User: The target is ribosomal subunit interface protein from Bradyrhizobium: MLIDVRTDGNVEAGEQLSQDVKASLHAVLHRYEDQVRRIDVQLSDAVSHKPSHDDKSCKIEVHRDGGEPIVAAHQDSFMEQAVRGAVHKLKRALDHAFGKEAVSDQLRDHR

The starting nanobody, numbered sequentially rather than by an antibody scheme, is: QLQLVESGGGLVQAGGSMRLSCAASRNIANYVAGWHRQAPGKQRELVAKIDGDSTYYADSVKGRFTISRDNTKNTVYLQMNSLKVEDTAVYYCAARLRRGFVSYWGQGTQVTVSS

In silico complex, binder last:
Amino acid sequence: MLIDVRTDGNVEAGEQLSQDVKASLHAVLHRYEDQVRRIDVQLSDAVSHKPSHDDKSCKIEVHRDGGEPIVAAHQDSFMEQAVRGAVHKLKRALDHAFGKEAVSDQLRDHR
Amino acid sequence: QLQLVESGGGLVQAGGSMRLSCAASRNIANYVAGWHRQAPGKQRELVAKIDGDSTYYADSVKGRFTISRDNTKNTVYLQMNSLKVEDTAVYYCAARLRRGFVSYWGQGTQVTVSS
């Protein structure tokens, strides 16, 4: 499973932030690892013309076998929180996609 | 490297007031500073942010909380008034430059609001 972490321009994300992003994604995606080919993470500095509380952005694209990429994005005031929010949204999107694909075959007991 | 240390947390009755302090290890006048909180079972959320003379407040605290800073003491404050049980959380101070992705975080201070 390939995880690529990129930023806007030549701004370095830093080794610690990149490792934390990868660790968070591995924790969420381990149960789907056989279905995931690559993950693209884009970290950006989105600045509005007025004072903004959410000027850091994280976008995650999960490329899988069969189907469109699963995309989650979150903005926050601090990059760590943008990453947390995007990863959290990604987990829900993956769980929803898995549930939809299994609904017709999964009318059995579930908890 | 920038170090942040929060203080001022503790137990307070609903309707009460409390001031949190965040001491920085160096001058932070050019930093964006913010207070976040994390309640049990919830995601960490931005509560207030100060960037130069500009401030931002989450809707849930607007009118009750005030962020300020004293650049001569390298300290950021959060004045919390009219406290509610829902304000119970660990509060974290954070700071970063306006551009760039590196942020510095304190260890957090517990605020508990009892009814």

Expert: All structures and binding outcomes here are computed predictions, not measurements.

User: How would binding shift if the binder took on p.Val102Arg?

Expert: It would likely weaken greatly. Val102, in the binder's CDR3 loop, has no steady target contact, and the mutant has no reliable pose, so contacts don't explain the loss.

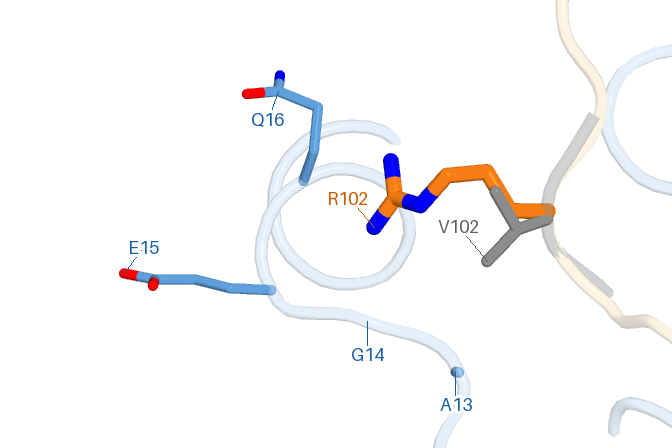
Mutation p.Val102Arg on the earlier pose, with the old side chain gray, the new one orange, and target Ala13 to Gln16 blue. Only one of the repeated predictions is pictured each time, with dashes for its possible hydrogen bonds; a bond that most other predictions lack is treated as absent in the text.

User: With p.Gly100Asn, is binding tightened or loosened?

Expert: Much loosened, by prediction. Gly100 in CDR3 hydrogen-bonds through its backbone to target Lys56. The mutant cannot be placed confidently, perhaps because that bond needs glycine's flexibility.

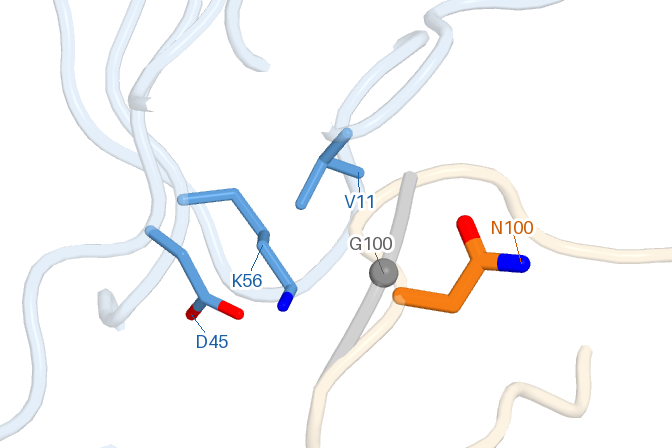
Mutation p.Gly100Asn on the earlier pose, with target Val11, Asp45 and Lys56.

User: True or false: p.Arg98Trp changes binding very little.

Expert: False; predicted binding deteriorates sharply, leaving no clear pose. Arg98 in CDR3 bonds to target Lys56 only through its backbone, so why the side chain matters is unclear.

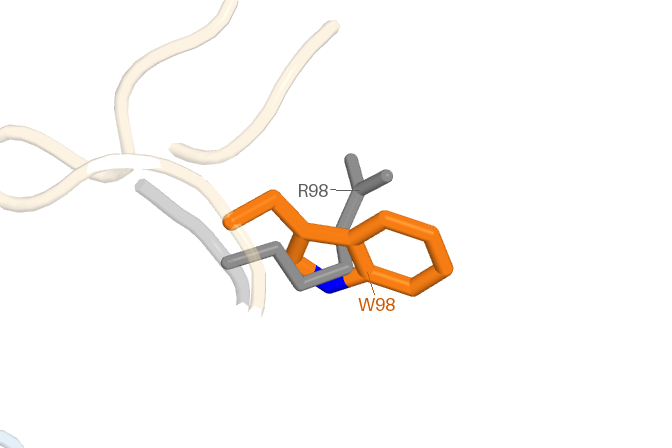
Mutation p.Arg98Trp on the earlier pose, with no target residue close enough to draw.

User: Assess whether p.Arg96Phe damages binding.

Expert: It does; modelled binding suffers badly. Arg96 in CDR3 salt-bridges to target Asp55, bonds to Ser77's backbone, and lies against Phe78 and the like-charged Lys56. Phenylalanine cannot supply those polar bonds, which may explain its uncertain placement.

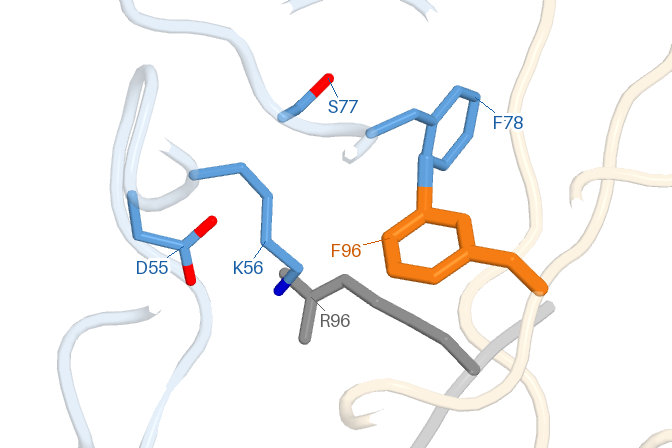
Mutation p.Arg96Phe, with target Asp55, Lys56, Ser77 and Phe78.

User: I'm considering ordering p.Ala94Ile/p.Arg98Trp. Does it bind better or worse than the running best?

Expert: Far worse, by prediction, with no dependable pose. Ala94 in CDR3 rests against target Phe78, where isoleucine might crowd. However, tryptophan at binder position 98, the backbone partner of target Lys56, is already harmful alone.

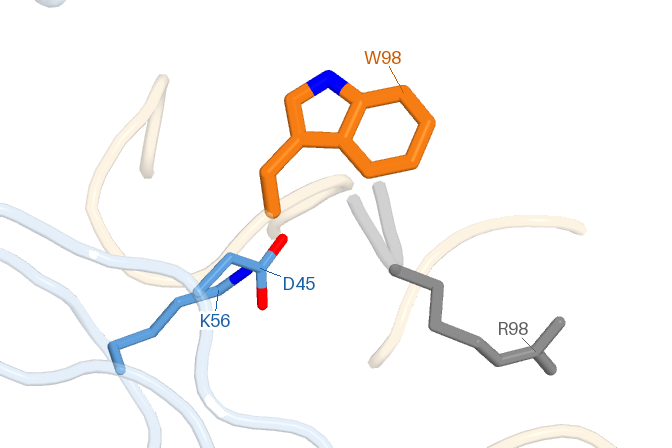
Mutation p.Arg98Trp on the earlier pose, with target Asp45 and Lys56.

User: How would binding shift with p.Tyr56Ser?

Expert: It is predicted to weaken greatly. Tyr56 in CDR2 lies against target His53. The mutant's placement is uncertain, but serine is probably too small to replace that ring contact.

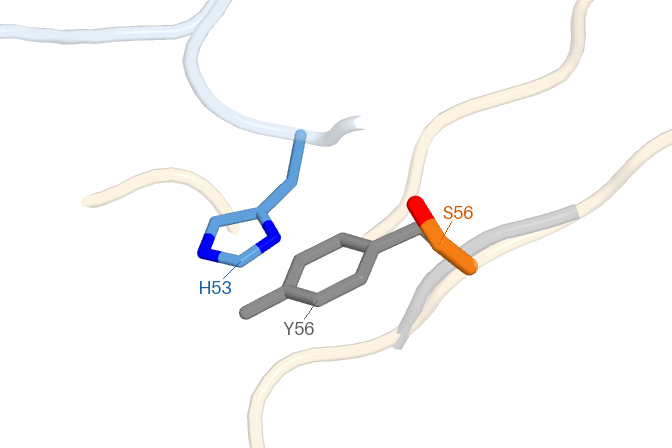
Mutation p.Tyr56Ser on the earlier pose, with target His53.

User: Does p.Arg96Tyr tighten or loosen binding?

Expert: It loosens predicted binding, and no clear pose emerges. Tyrosine can hydrogen-bond but, like phenylalanine, cannot salt-bridge to target Asp55, and its ring may fit poorly beside target Phe78.

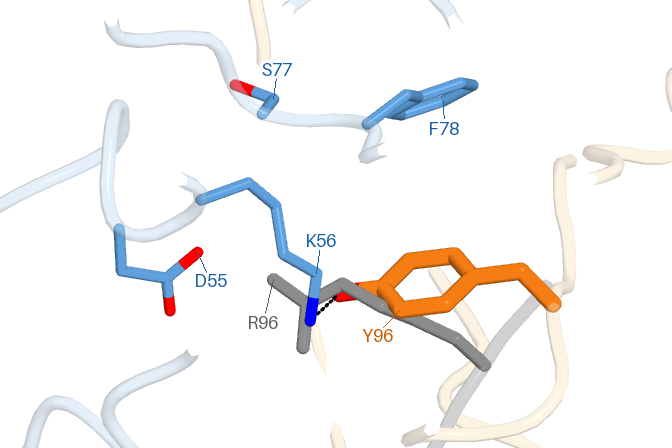
Mutation p.Arg96Tyr, with target Asp55, Lys56, Ser77 and Phe78.

User: True or false: p.Ala95Lys/p.Arg99Asn changes binding very little.

Expert: False; computed binding deteriorates sharply. In CDR3, Ala95 only grazes target Phe78, while Arg99 brushes target Asp45 and Lys56. The mutant has no trustworthy pose, and neither mutation can be singled out.

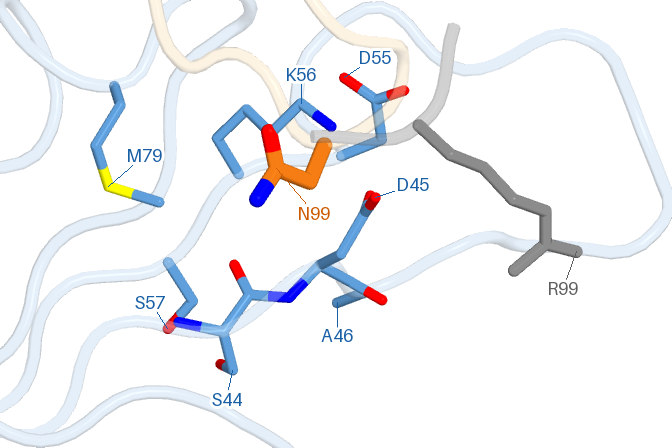
Mutation p.Arg99Asn on the earlier pose, with target residues including Asp45 and Lys56.

User: Assess whether p.Ala95Val damages binding.

Expert: It doesn't; predicted binding improves, making this the running best. Valine, like alanine, hardly reaches target Phe78, so contacts don't explain the gain. Its branched side chain might steady the base of CDR3.

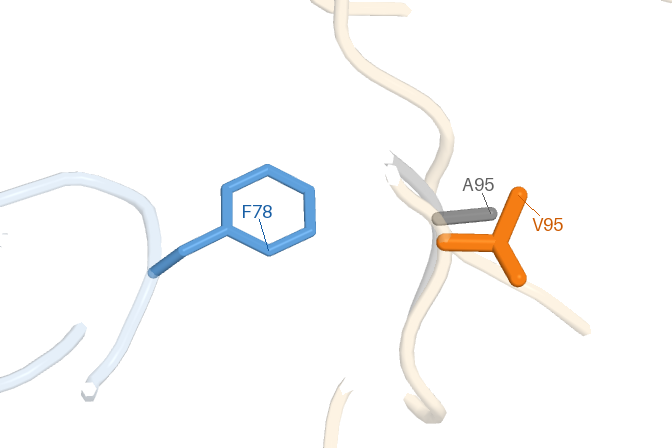
Mutation p.Ala95Val, with target Phe78.

User: If I order p.Arg96Gly on top of that, should I expect better or worse binding?

Expert: Better, by prediction, and Gly96 joins Val95 in the running best. Glycine gives up arginine's contacts and only grazes target Phe78, but the pose shifts. Binder Val32 now meets target Phe78, binder Arg44 salt-bridges to target Asp76, and binder Arg99 bonds to target Asn10's backbone. Binder His36, Arg44 and Lys49 lose their packing against target Phe78, Gln81 and His53, respectively. Removing the side chain may allow a fit that aromatic rings do not.

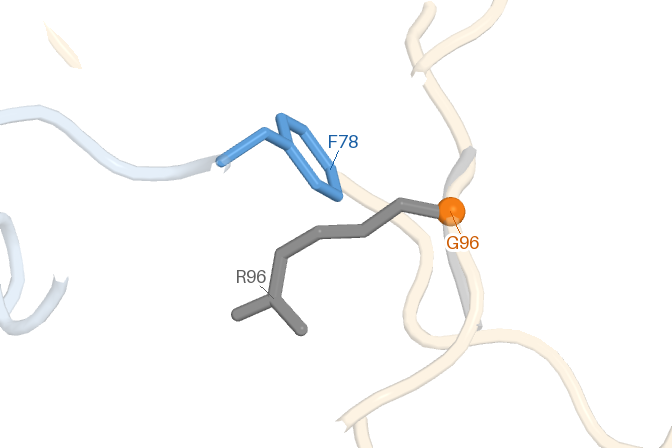
Mutation p.Arg96Gly, with the old binder laid onto the new pose beside target Phe78.

User: How would binding shift with p.Arg99Ser?

Expert: It is expected to weaken greatly. Binder Arg99 hydrogen-bonds to the backbones of target Asn10 and Glu12, whereas serine merely rests against Glu12. Bonds from binder Lys49 to target Ser52 and binder Trp105 to target Gln81 also disappear. Arginine's reach probably helps hold this target loop.

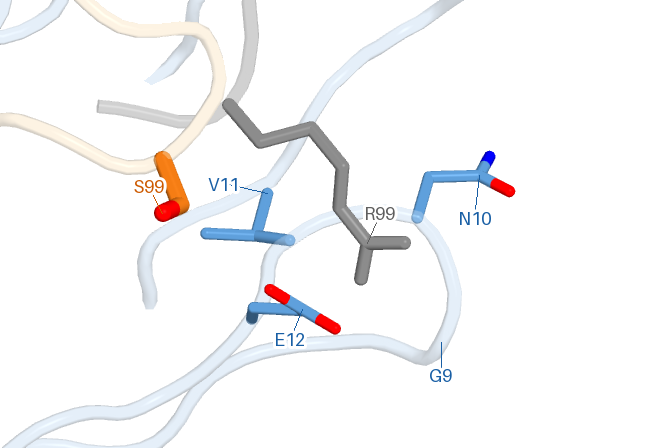
Mutation p.Arg99Ser, with target Gly9 to Glu12.

User: With p.Lys49Tyr/p.Gly96Lys, is binding tightened or loosened?

Expert: Much loosened, by prediction, with no reliable pose. Lys49 in CDR2 salt-bridges to target Asp55 and bonds to Ser52's backbone. Tyrosine removes that charge, while lysine at binder position 96 restores bulk near target Phe78; either could be responsible.

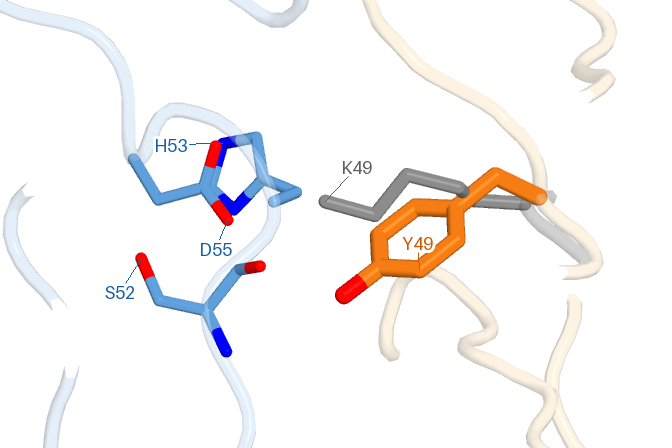
Mutation p.Lys49Tyr on the earlier pose, with target Ser52, His53 and Asp55.

User: True or false: p.Val95Ala/p.Arg99Gly changes binding very little.

Expert: False; modelled binding deteriorates. Binder position 95 still skims target Phe78, but Gly99 loses the bonds to target Asn10 and Glu12. Binder Val32's packing against target Phe78 also goes, as do bonds to target Lys56 and Gln81. Both mutations may contribute.

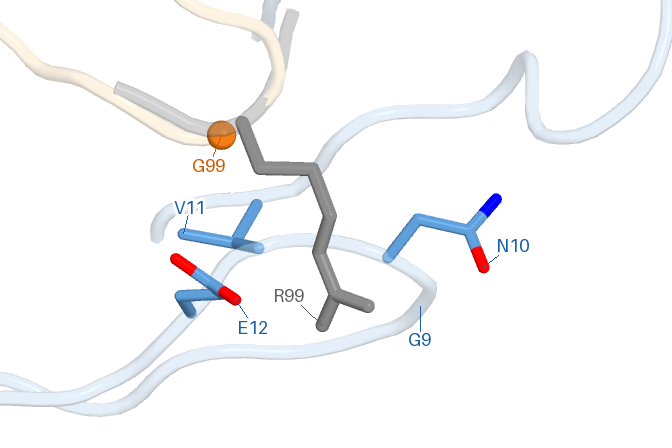
Mutation p.Arg99Gly, with target Gly9 to Glu12.

User: Assess whether p.Phe101Tyr/p.Val102Arg damages binding.

Expert: It doesn't; predicted binding improves, and both mutations enter the running best. Binder Tyr101 keeps phenylalanine's packing against target Leu17, Asp20, Met79, Glu80 and Val83, and its backbone bond to Glu80. Binder Arg102 salt-bridges to target Asp20 and Glu80, where valine only brushes Glu80, although bonds to target Asn10 and Gln81 are lost elsewhere.

The charge pairing plausibly helps, but neither mutation is isolated here. Since p.Val102Arg alone harms the starting design, its value may depend on the shifted pose or on Tyr101.

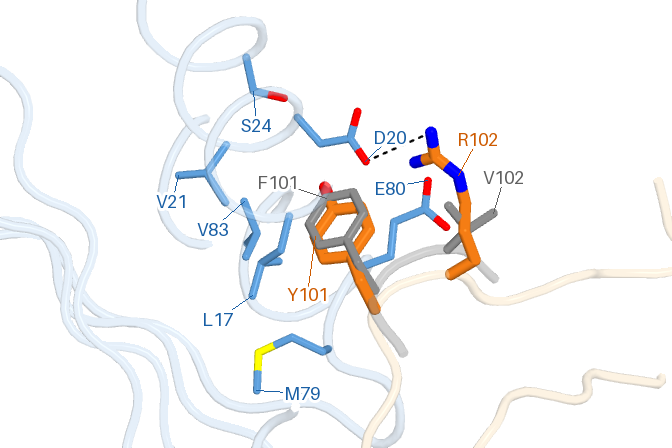
Mutations p.Phe101Tyr/p.Val102Arg, with target residues including Leu17, Asp20, Met79 and Glu80.

User: I'm considering ordering p.Ser54Ala. Is it better or worse than the running best?

Expert: Neither; predicted binding is about the same, so Ser54 stays. This CDR2 serine has no steady target contact, and alanine's small contact with target Pro51 apparently adds little.

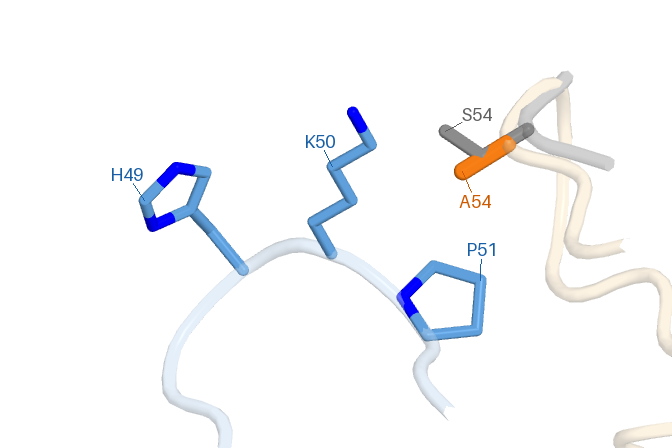
Mutation p.Ser54Ala, with target His49, Lys50 and Pro51.

User: How would binding shift with p.Arg98Lys/p.Tyr101Arg?

Expert: It would likely weaken greatly, and the pose becomes uncertain. Lysine keeps the charge of binder Arg98, whose backbone bonds to target Lys56. Replacing binder Tyr101 may push a charge against the target's hydrophobic Leu17, Met79 and Val83, though the two effects can't be separated.

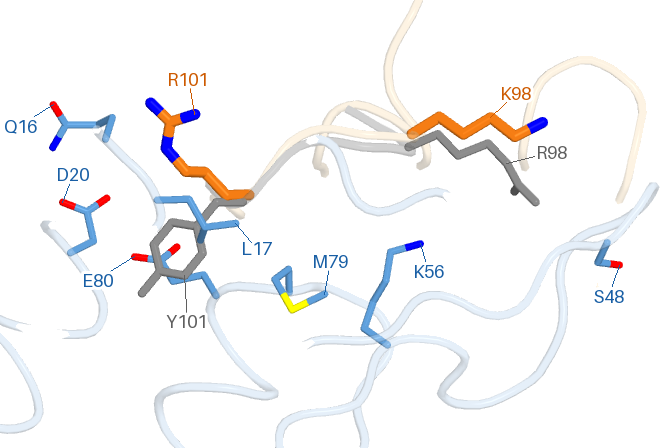
Mutations p.Arg98Lys/p.Tyr101Arg, with target residues including Leu17, Asp20, Lys56 and Met79.

User: With p.Arg98Leu, is binding tightened or loosened?

Expert: Loosened, by prediction. Leucine keeps the backbone bond to target Lys56, but neighbouring binder Arg99 loses its bond to target Gly9's backbone. Arg98 may therefore help position CDR3.

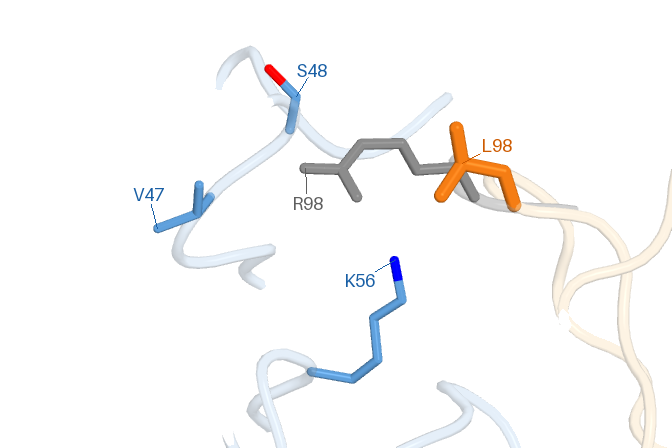
Mutation p.Arg98Leu, with target Val47, Ser48 and Lys56.

User: Which design is best overall?

Expert: The one carrying p.Ala95Val/p.Arg96Gly/p.Phe101Tyr/p.Val102Arg. It is predicted to bind far better than the start, with moderate confidence in its interface.

Its sequence is: QLQLVESGGGLVQAGGSMRLSCAASRNIANYVAGWHRQAPGKQRELVAKIDGDSTYYADSVKGRFTISRDNTKNTVYLQMNSLKVEDTAVYYCAVGLRRGYRSYWGQGTQVTVSS

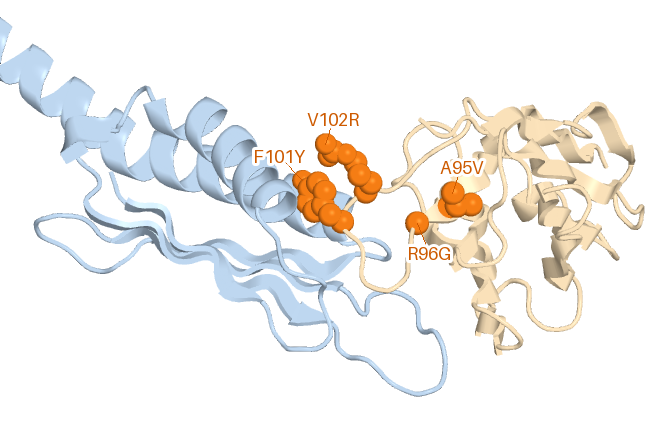
The whole complex, with the target pale blue, the binder pale orange, and side chains differing from the start as orange spheres.

User: What does this target want from a binder?

Expert: The predictions favor an interface led by CDR3: an aromatic ring at binder position 101 against target Leu17, Met79 and Val83, and, in the final setting, arginine at 102 beside target Asp20 and Glu80. They also favor binder arginines at 98 and 99, bonding to target Lys56 and the Gly9 to Glu12 loop, with valine at 95 and glycine at 96.

Binder Val32, Ala94, Ser103 and Trp105 surround target Phe78. In CDR2, the positive Lys49 pairs with target Asp55, and the aromatic Tyr56 covers target Pro51 and His53.

In the binder, the predictions disfavor aromatic rings at 96, tryptophan or leucine at 98, short side chains at 56 or 99, and asparagine at 100. Several of these preferences come only from the starting design, and may change when the pose does.